The target is an ABM domain-containing protein from Penicillium.

Target sequence: MPVTELALVRFKATEEPPSAAVKERLRAAQQGQSEYSKYPVTFFSQTEDSSFVYLLGGWESVEVHTNDWITSATNQRLLGVFAEDLSVEWMFHLNLDVLACIIRHPLEAPVVAIARFFVEPSKKAEFETTLAAGLTHLGAYIAPLTYAGGWRLDKEGEDEEYVLFTGWNSVEDHFKFAETESFKEYAKIKPLLKGSEIKHGRVEKWE

Starting binder sequence: MSPRDLYYALWDDNYDPDRGRFRPRRRRMSRRNRRLARRILRRLREMGYDPEYLDWLEEDALDLIILD

Here is the predicted structure of the unmutated complex.
């Protein structure tokens, strides 16, 4: 089953936008990884802090990414070029086909919310059931925008991590969701969480 | 409370709704490093370090020390 790569990258020069040279290298890296993996690679600038950028990619498997690409001379050369400008804050894989992700639908969302839900293993099954029911309501509310999500495959600890991508016309429209009846059904996952993080991204084309 | 403050307060552990912003974050500590940090704190406590210093270290500084 194909998997989704999700990575968070930070610009080391946090008070300034990236240079034209850095942008050109990011475009080249985006294209190089996409051509190698045969899946789209998309960057999202974080709206809460523009020094952070998400990378969303796809792979036939975690092993193709970690054993073949990460160790490849091509990738190591590309990363070496970035070492002075970027740091990788984290990177992991989801049991989610990246093509199901909202960034590849005909109606591209202006804003993507990226939610990370941390769940104790004993609550995983209840979380799945509750989230599925709540997503029926969230999905109807955001239509024709879409959502997609999956469980983290490469855990570092005992807790489970679910990542949910939801499409919004604006960050403000997302906040208005909390005022709706649909939100009450979605929010039923809250008591099941050990913790969570939510941020937003806008597609970054490096222009 | 604004819809923005409410939403982040509900869904982001690092959001401070009283200040309307995210708390300054240090690097997130792995479970392995967290276990090491607790061992260090226990040892310092056994050595008689000031409890107030140990509380500060646990809350704000130990993540930096372990990661560096």
């Amino acid at each position: 089953m194909p998997v989704t790569e999700l990575a968070l990258v930070r610009f080391k020069a946090t008070e300034e936008p990236p240079s034209a040279a850095v942008k050109e290298r990011l475009r080249a890296a985006q294209q190089g990884q996409s051509e190698y993996s045969k899946y789209p690679v998309t960057f999202f600038s974080q709206t809460e802090d523009s020094s952070f950028v998400y990378l969303l990619g796809g792979w036939e498997s975690v092993e193709v990414h970690t054993n073949d690409w990460i160790t490849s001379a091509t990738n190591q050369r590309l990363l070496g070029v970035f070492a002075e400008d970027l740091s990788v804050e984290w990177m992991f894989h989801l049991n989610l086909d990246v093509l199901a992700c909202i960034i590849r639908h005909p109606l591209e969302a202006p804003v993507v919310a990226i939610a990370r839900f941390f769940v104790e293993p004993s609550k995983k099954a209840e979380f799945e059931t509750t989230l599925a029911a709540g997503l029926t309501h969230l999905g109807a509310y955001i239509a024709p925008l879409t959502y997609a999500g999956g469980w983290r495959l490469d855990k570092e600890g005992e807790d489970e991590e679910y990542v949910l991508f939801t499409g919004w016309n604006s960050v403000e429209d997302h906040f208005k969701f909390a005022e709706t009846e649909s939100f009450k059904e979605y929010a039923k996952i809250k008591p099941l969480l050990k913790g969570s993080e939510i941020k937003h991204g806008r597609v970054e084309k490096w222009e | 409370m604004s819809p923005r403050d409410l939403y982040y307060a509900l869904w982001d552990d690092n959001y401070d709704p009283d200040r309307g912003r995210f708390r300054p974050r240090r690097r997130r500590m792995s479970r392995r490093n967290r276990r090491l940090a607790r061992r260090i704190l226990r040892r310092l406590r056994e050595m008689g370090y000031d409890p107030e210093y140990l509380d500060w270290l646990e809350e704000d500084a130990l993540d930096l020390i372990i990661l560096d």

All structures and binding effects described here were computed from models of the complex, and none was measured.

## Step 1: R31W

R31W was predicted to be harmless, with no clear benefit. Neither arginine nor tryptophan made steady contact with the target from this position in the binder's second helix, which probably explains the tolerance. Elsewhere, binder Leu64 gained packing against target Pro191. The starting design remained the reference.

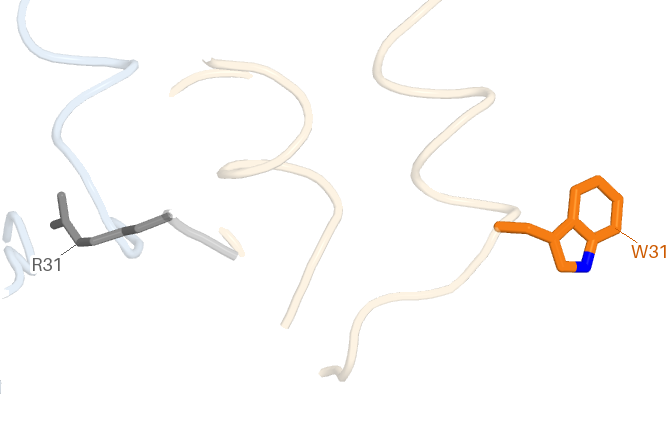
R31W is shown with the old side chain in gray and the new one in orange; target residues, blue in the close-ups, are too distant to appear here. The close-ups each come from a single predicted structure, whose polar contacts are dashed; the description keeps to bonds found in a majority of the models.

## Step 2: Y8T

The predicted effect of Y8T was negative. In the binder's first helix, Tyr8 had hydrogen-bonded to target Glu48 and packed against Glu48, Phe175, Ile198 and His200. The variant could not be placed reliably on the target. Threonine keeps a hydroxyl, but probably lacks the reach and surface to take over from the ring.

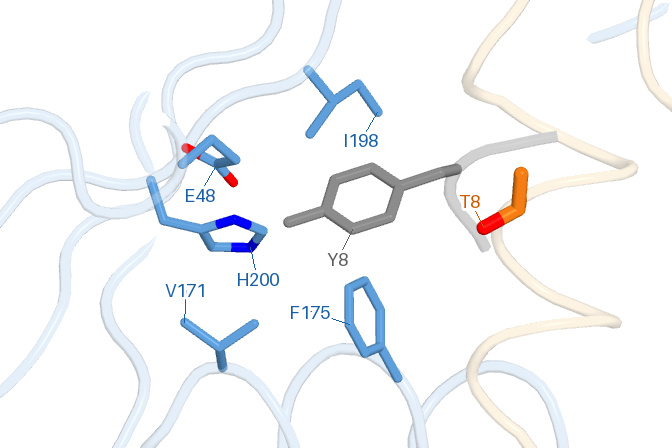
Y8T is shown with target Glu48, Val171, Phe175, Ile198 and His200.

## Step 3: Y7L

Y7L was predicted to weaken binding. Binder Tyr7, also in the first helix, had formed a hydrogen bond with target His174 and rested against His174, Phe175, Ala178 and Phe183. With leucine, the binding geometry became uncertain. This aromatic patch seems to need more than hydrophobicity, perhaps a flat ring, a hydroxyl or both.

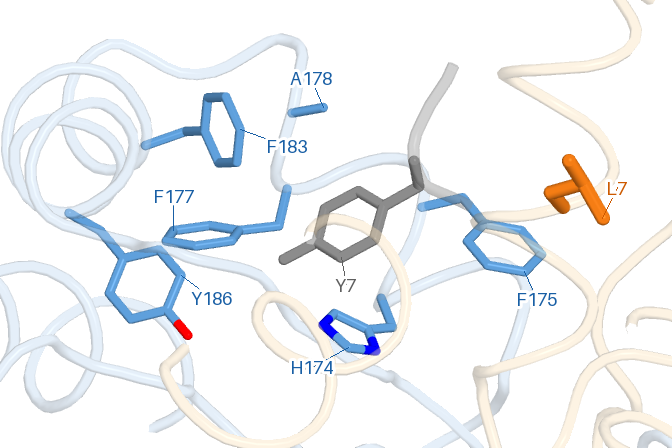
Y7L is shown near target His174, Phe175, Ala178 and Phe183.

## Step 4: D12L

D12L was predicted to destabilize the complex severely. From the loop after the binder's first helix, Asp12 had made a salt bridge with target Lys199 and a hydrogen bond to the Ile198 backbone. Leucine can form neither, and the variant had no dependable pose. These bonds apparently outweighed any repulsion between the aspartate and nearby target Glu197.

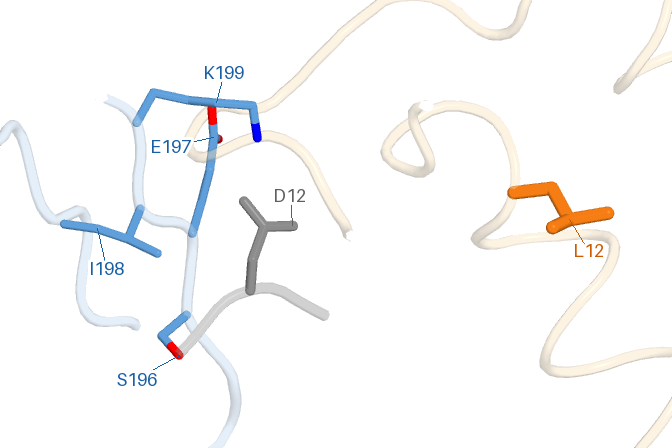
D12L is shown beside target Ser196, Glu197, Ile198 and Lys199.

## Step 5: A61N

For A61N, the predicted effect was positive. Ala61, in the binder's third helix, had no stable target contact, and asparagine only grazed target Ala83. However, the binder shifted: its Ser30 and the backbone of its Arg32 hydrogen-bonded to target Glu156, while Arg32 packed against target Asp154. Any benefit was therefore probably indirect. This variant became the reference.

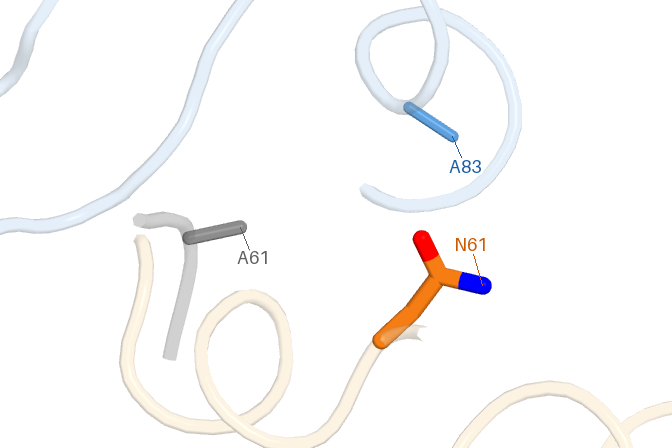
A61N is shown with target Ala83.

## Step 6: D63E

The replacement D63E was predicted to be harmful. Asp63, in the binder's third helix, had hydrogen-bonded to the backbone of target Val88, whereas glutamate found no lasting partner. The pose moved, and binder Leu10, Ser30 and Arg32 each lost a contact. Since the charge was unchanged, the extra methylene probably put the carboxylate out of position.

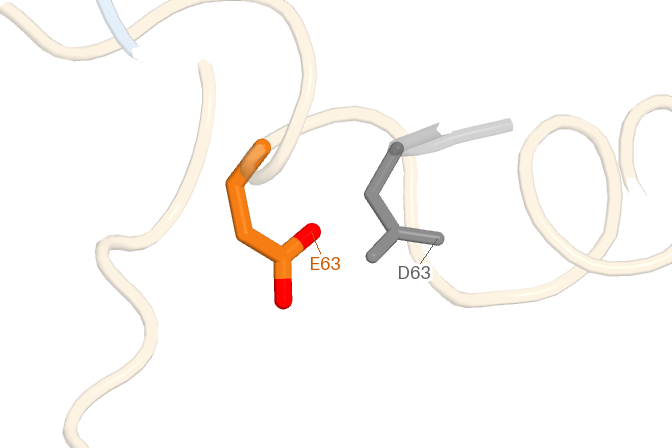
D63E is shown with no target residue close enough to draw.

## Step 7: L36I

L36I was predicted to destabilize the complex. Leu36, in the binder's second helix, had packed against target Thr66, and isoleucine did not maintain that contact. The backbone of binder Asp68 also lost its hydrogen bond to target Trp69. Isoleucine branches closer to the backbone, which may prevent it from filling the same space.

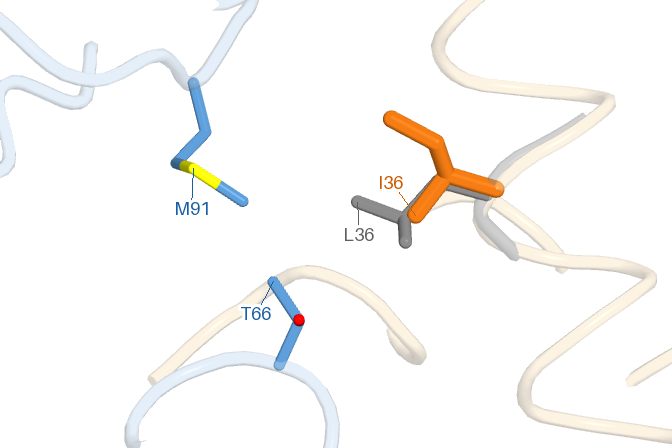
L36I is shown with target Thr66 and Met91.

## Step 8: F22R

F22R had a strongly negative predicted effect. Phe22, in a binder loop, had lain against target Glu48 and Lys199, and arginine left the binder without a well-defined placement. Although both neighbors are charged, their side chains also offer hydrocarbon surface to a ring. Arginine may have supplied poorer packing while repelling Lys199.

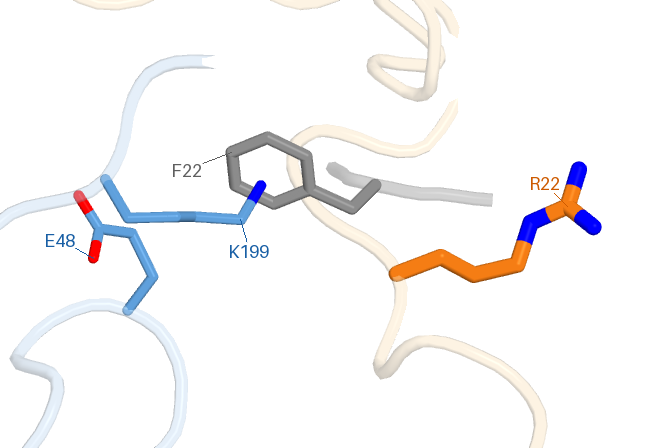
F22R is shown with target Glu48 and Lys199.

## Step 9: L67D

With L67D, binding was predicted to weaken greatly. Leu67, in the binder's terminal loop, had packed against target Leu79, Phe82 and Val88. Aspartate held none of these contacts, and the binder moved, losing the interactions of its Ser30 and Arg32 with target Asp154 and Glu156. A carboxylate is probably a poor match for this nonpolar patch.

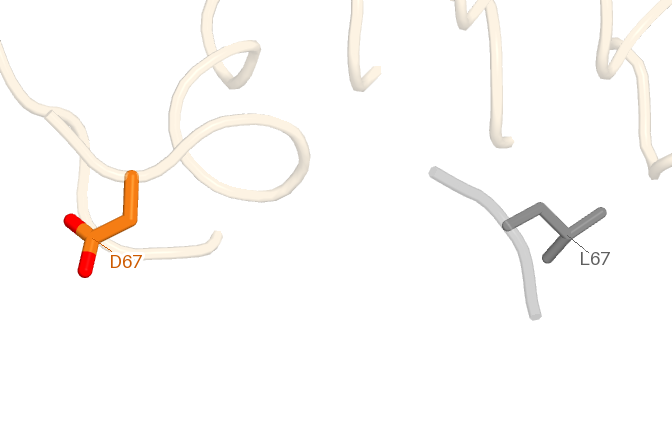
L67D is shown with no target residue near enough to appear.

## Step 10: L67A

L67A was predicted to be harmful, though less so than L67D. Alanine likewise failed to engage target Leu79, Phe82 and Val88, and the shifted binder lost the same Ser30 and Arg32 contacts. Together, the two replacements suggest that this position needs hydrophobic bulk, and that a negative charge adds a further penalty.

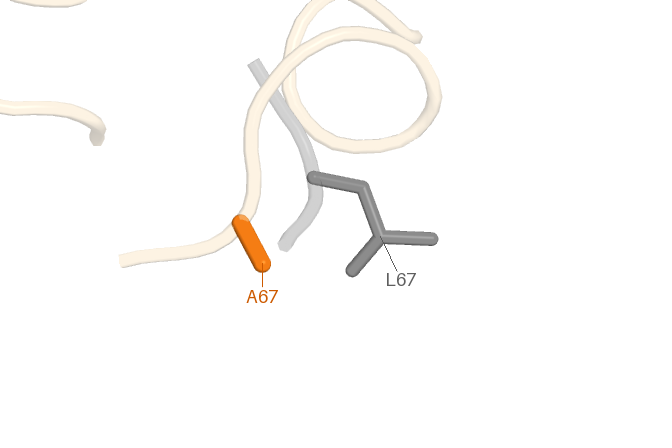
L67A is shown without target residues, as none lies close enough.

## Step 11: L10I

L10I was predicted to leave binding about the same, so the reference stood. In the binder's first helix, isoleucine gave up leucine's packing against target Phe183 and Lys190 but retained the backbone hydrogen bond to Lys190. Binder Asp68 lost its bond to target Trp69, as in step 7. These lost contacts seem to have contributed little here.

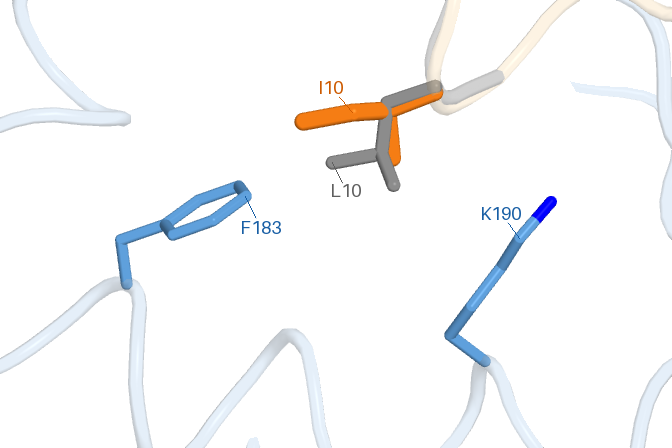
L10I is shown with target Phe183 and Lys190.

## Step 12: I40Y

I40Y was predicted to be very harmful. Ile40, in the binder's second helix, had packed against target Ile70, while tyrosine made no persistent contact. The pose changed, and binder Ser30 and Arg32 lost their hold on the target's Asp154–Glu156 loop. The larger ring may not have fitted where two compact aliphatic side chains had met.

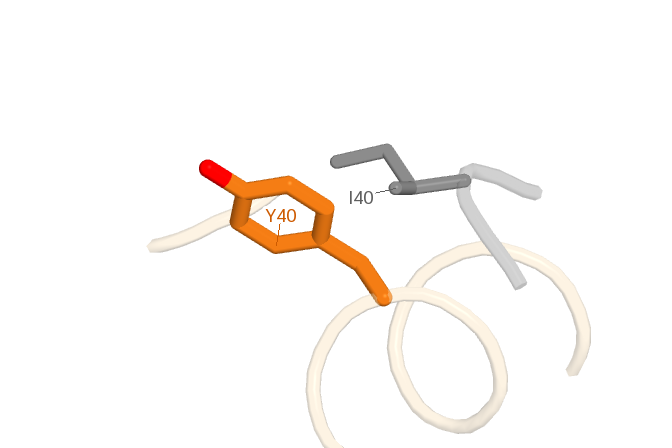
I40Y is shown with no target residue within drawing range.

## Step 13: I66L

I66L was predicted to strengthen binding greatly. In the binder's third helix, isoleucine had touched target Val88 and Met91, but leucine touched only Met91. Binder Ser30 and Arg32 left target Asp154 and Glu156, and Arg32 instead hydrogen-bonded to the target's Asp159 backbone. Binder Arg27 and Arg32 also approached like charges, target Arg10 and Arg152 respectively.

These contacts do not explain the gain, although leucine's greater helix preference may have helped. The variant, carrying A61N and I66L, became the reference.

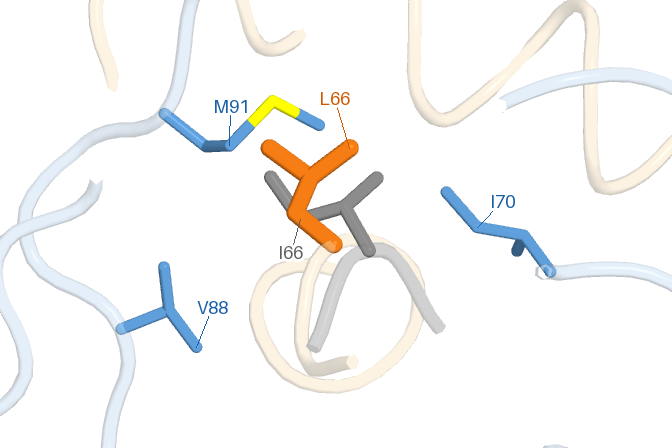
I66L is shown with target Ile70, Val88 and Met91.

## Step 14: Y53W

The predicted effect of Y53W was strongly negative. Tyr53, in the binder's third helix, had hydrogen-bonded to both the backbone and side chain of target Gln76. Tryptophan instead packed against target Gln76, Leu79 and Gly80. Binder Ser30 and Arg32 returned to target Glu156, while binder Asn33 and Arg43 lost packing on target Trp90 and Thr71. The added ring surface apparently could not compensate for the missing hydroxyl.

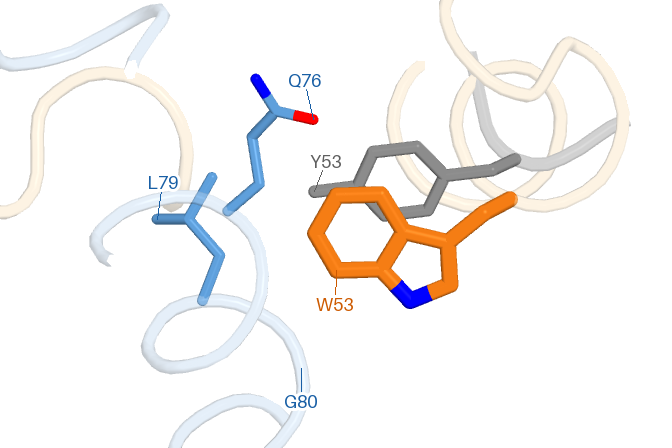
Y53W is shown with target Gln76, Leu79 and Gly80.

## Step 15: W56M

W56M was predicted to destabilize the complex substantially. Trp56, also in the binder's third helix, had covered target Ala83, which methionine did not steadily touch. Binder Ser30 and Arg32 moved back toward the target's Asp154–Glu156 loop, and binder Asn33 left target Trp90. So large a penalty suggests that the broad, rigid indole may also support the binder's own fold.

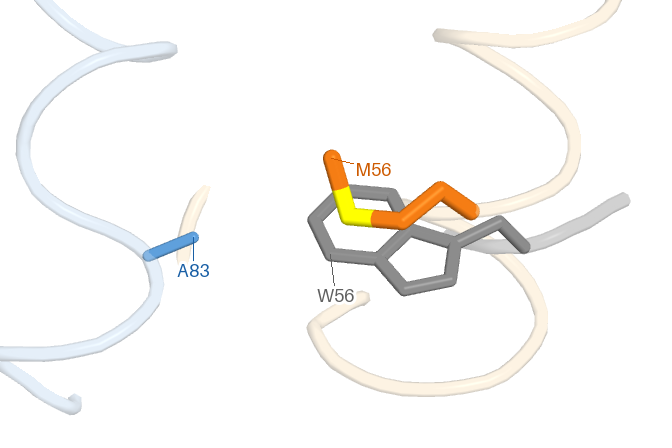
W56M is shown with target Ala83.

## Step 16: R32S

R32S was predicted to be helpful. Arg32, in the binder's second helix, had bonded to the target's Asp159 backbone but sat near the positive charge of target Arg152. Serine hydrogen-bonded to the target's Asp154 backbone, packed against Glu156 and bonded to it through its own backbone. Binder Ser30 and the Arg31 backbone also bonded to Glu156, although binder Asn33 lost packing on target Trp90.

The small, neutral side chain probably relieved repulsion and let the loop sit closer. This variant became the reference.

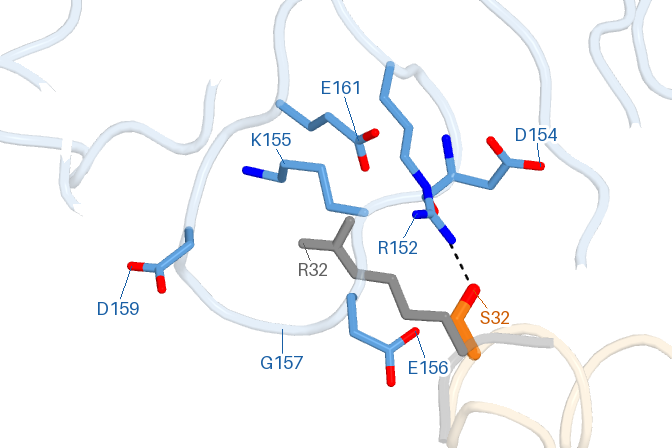
R32S is shown with target Arg152, Asp154, Lys155, Glu156 and Asp159.

## What the predictions favor

The best design carried R32S, A61N and I66L. It was predicted to bind much more strongly than the starting design, with a confidently modelled interface.

Final binder sequence: MSPRDLYYALWDDNYDPDRGRFRPRRRRMSRSNRRLARRILRRLREMGYDPEYLDWLEEDNLDLILLD

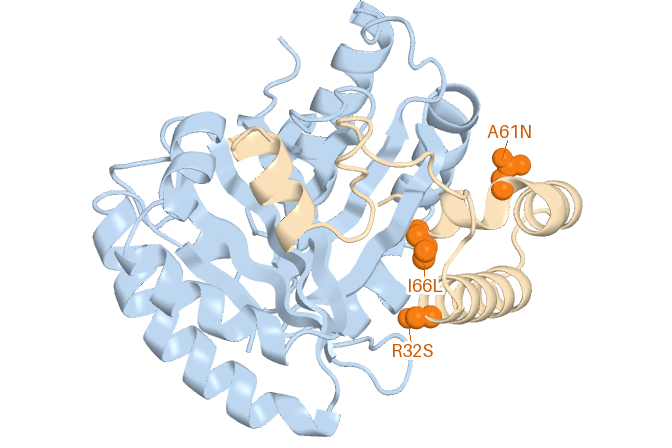
The final complex shows the target in pale blue, the binder in pale orange and the side chains that differ from the start as orange spheres.

At the target surface around Glu48, Phe175 and Ile198, the predictions favor aromatic residues at binder positions 7, 8 and 22, with Asp12 pairing with target Lys199. Binder Trp11 was never replaced, but it packed extensively against target residues including Phe117, Phe183, Tyr186 and Leu193.

Along the binder's second and third helices and tail, the models favor aliphatic side chains of the right shape: Leu36 against target Thr66, Ile40 against Ile70, Leu66 against Met91, and Leu67 against Leu79, Phe82 and Val88. They also favor binder Trp56 over target Ala83, and the hydrogen bonds from binder Tyr53 to target Gln76 and from binder Asp63 to the target's Val88 backbone. A small polar residue at binder position 32 suits the target's Asp154–Glu156 loop, while Asn61 appears to help indirectly.

The predictions argue against removing the binder's contacting aromatic rings, enlarging position 40, shrinking or charging position 67, and placing positive charge beside target Arg152 or Lys199. Even conservative replacements deserve individual checks, since exchanging leucine and isoleucine was predicted to be harmful at binder position 36, harmless at 10 and very helpful at 66.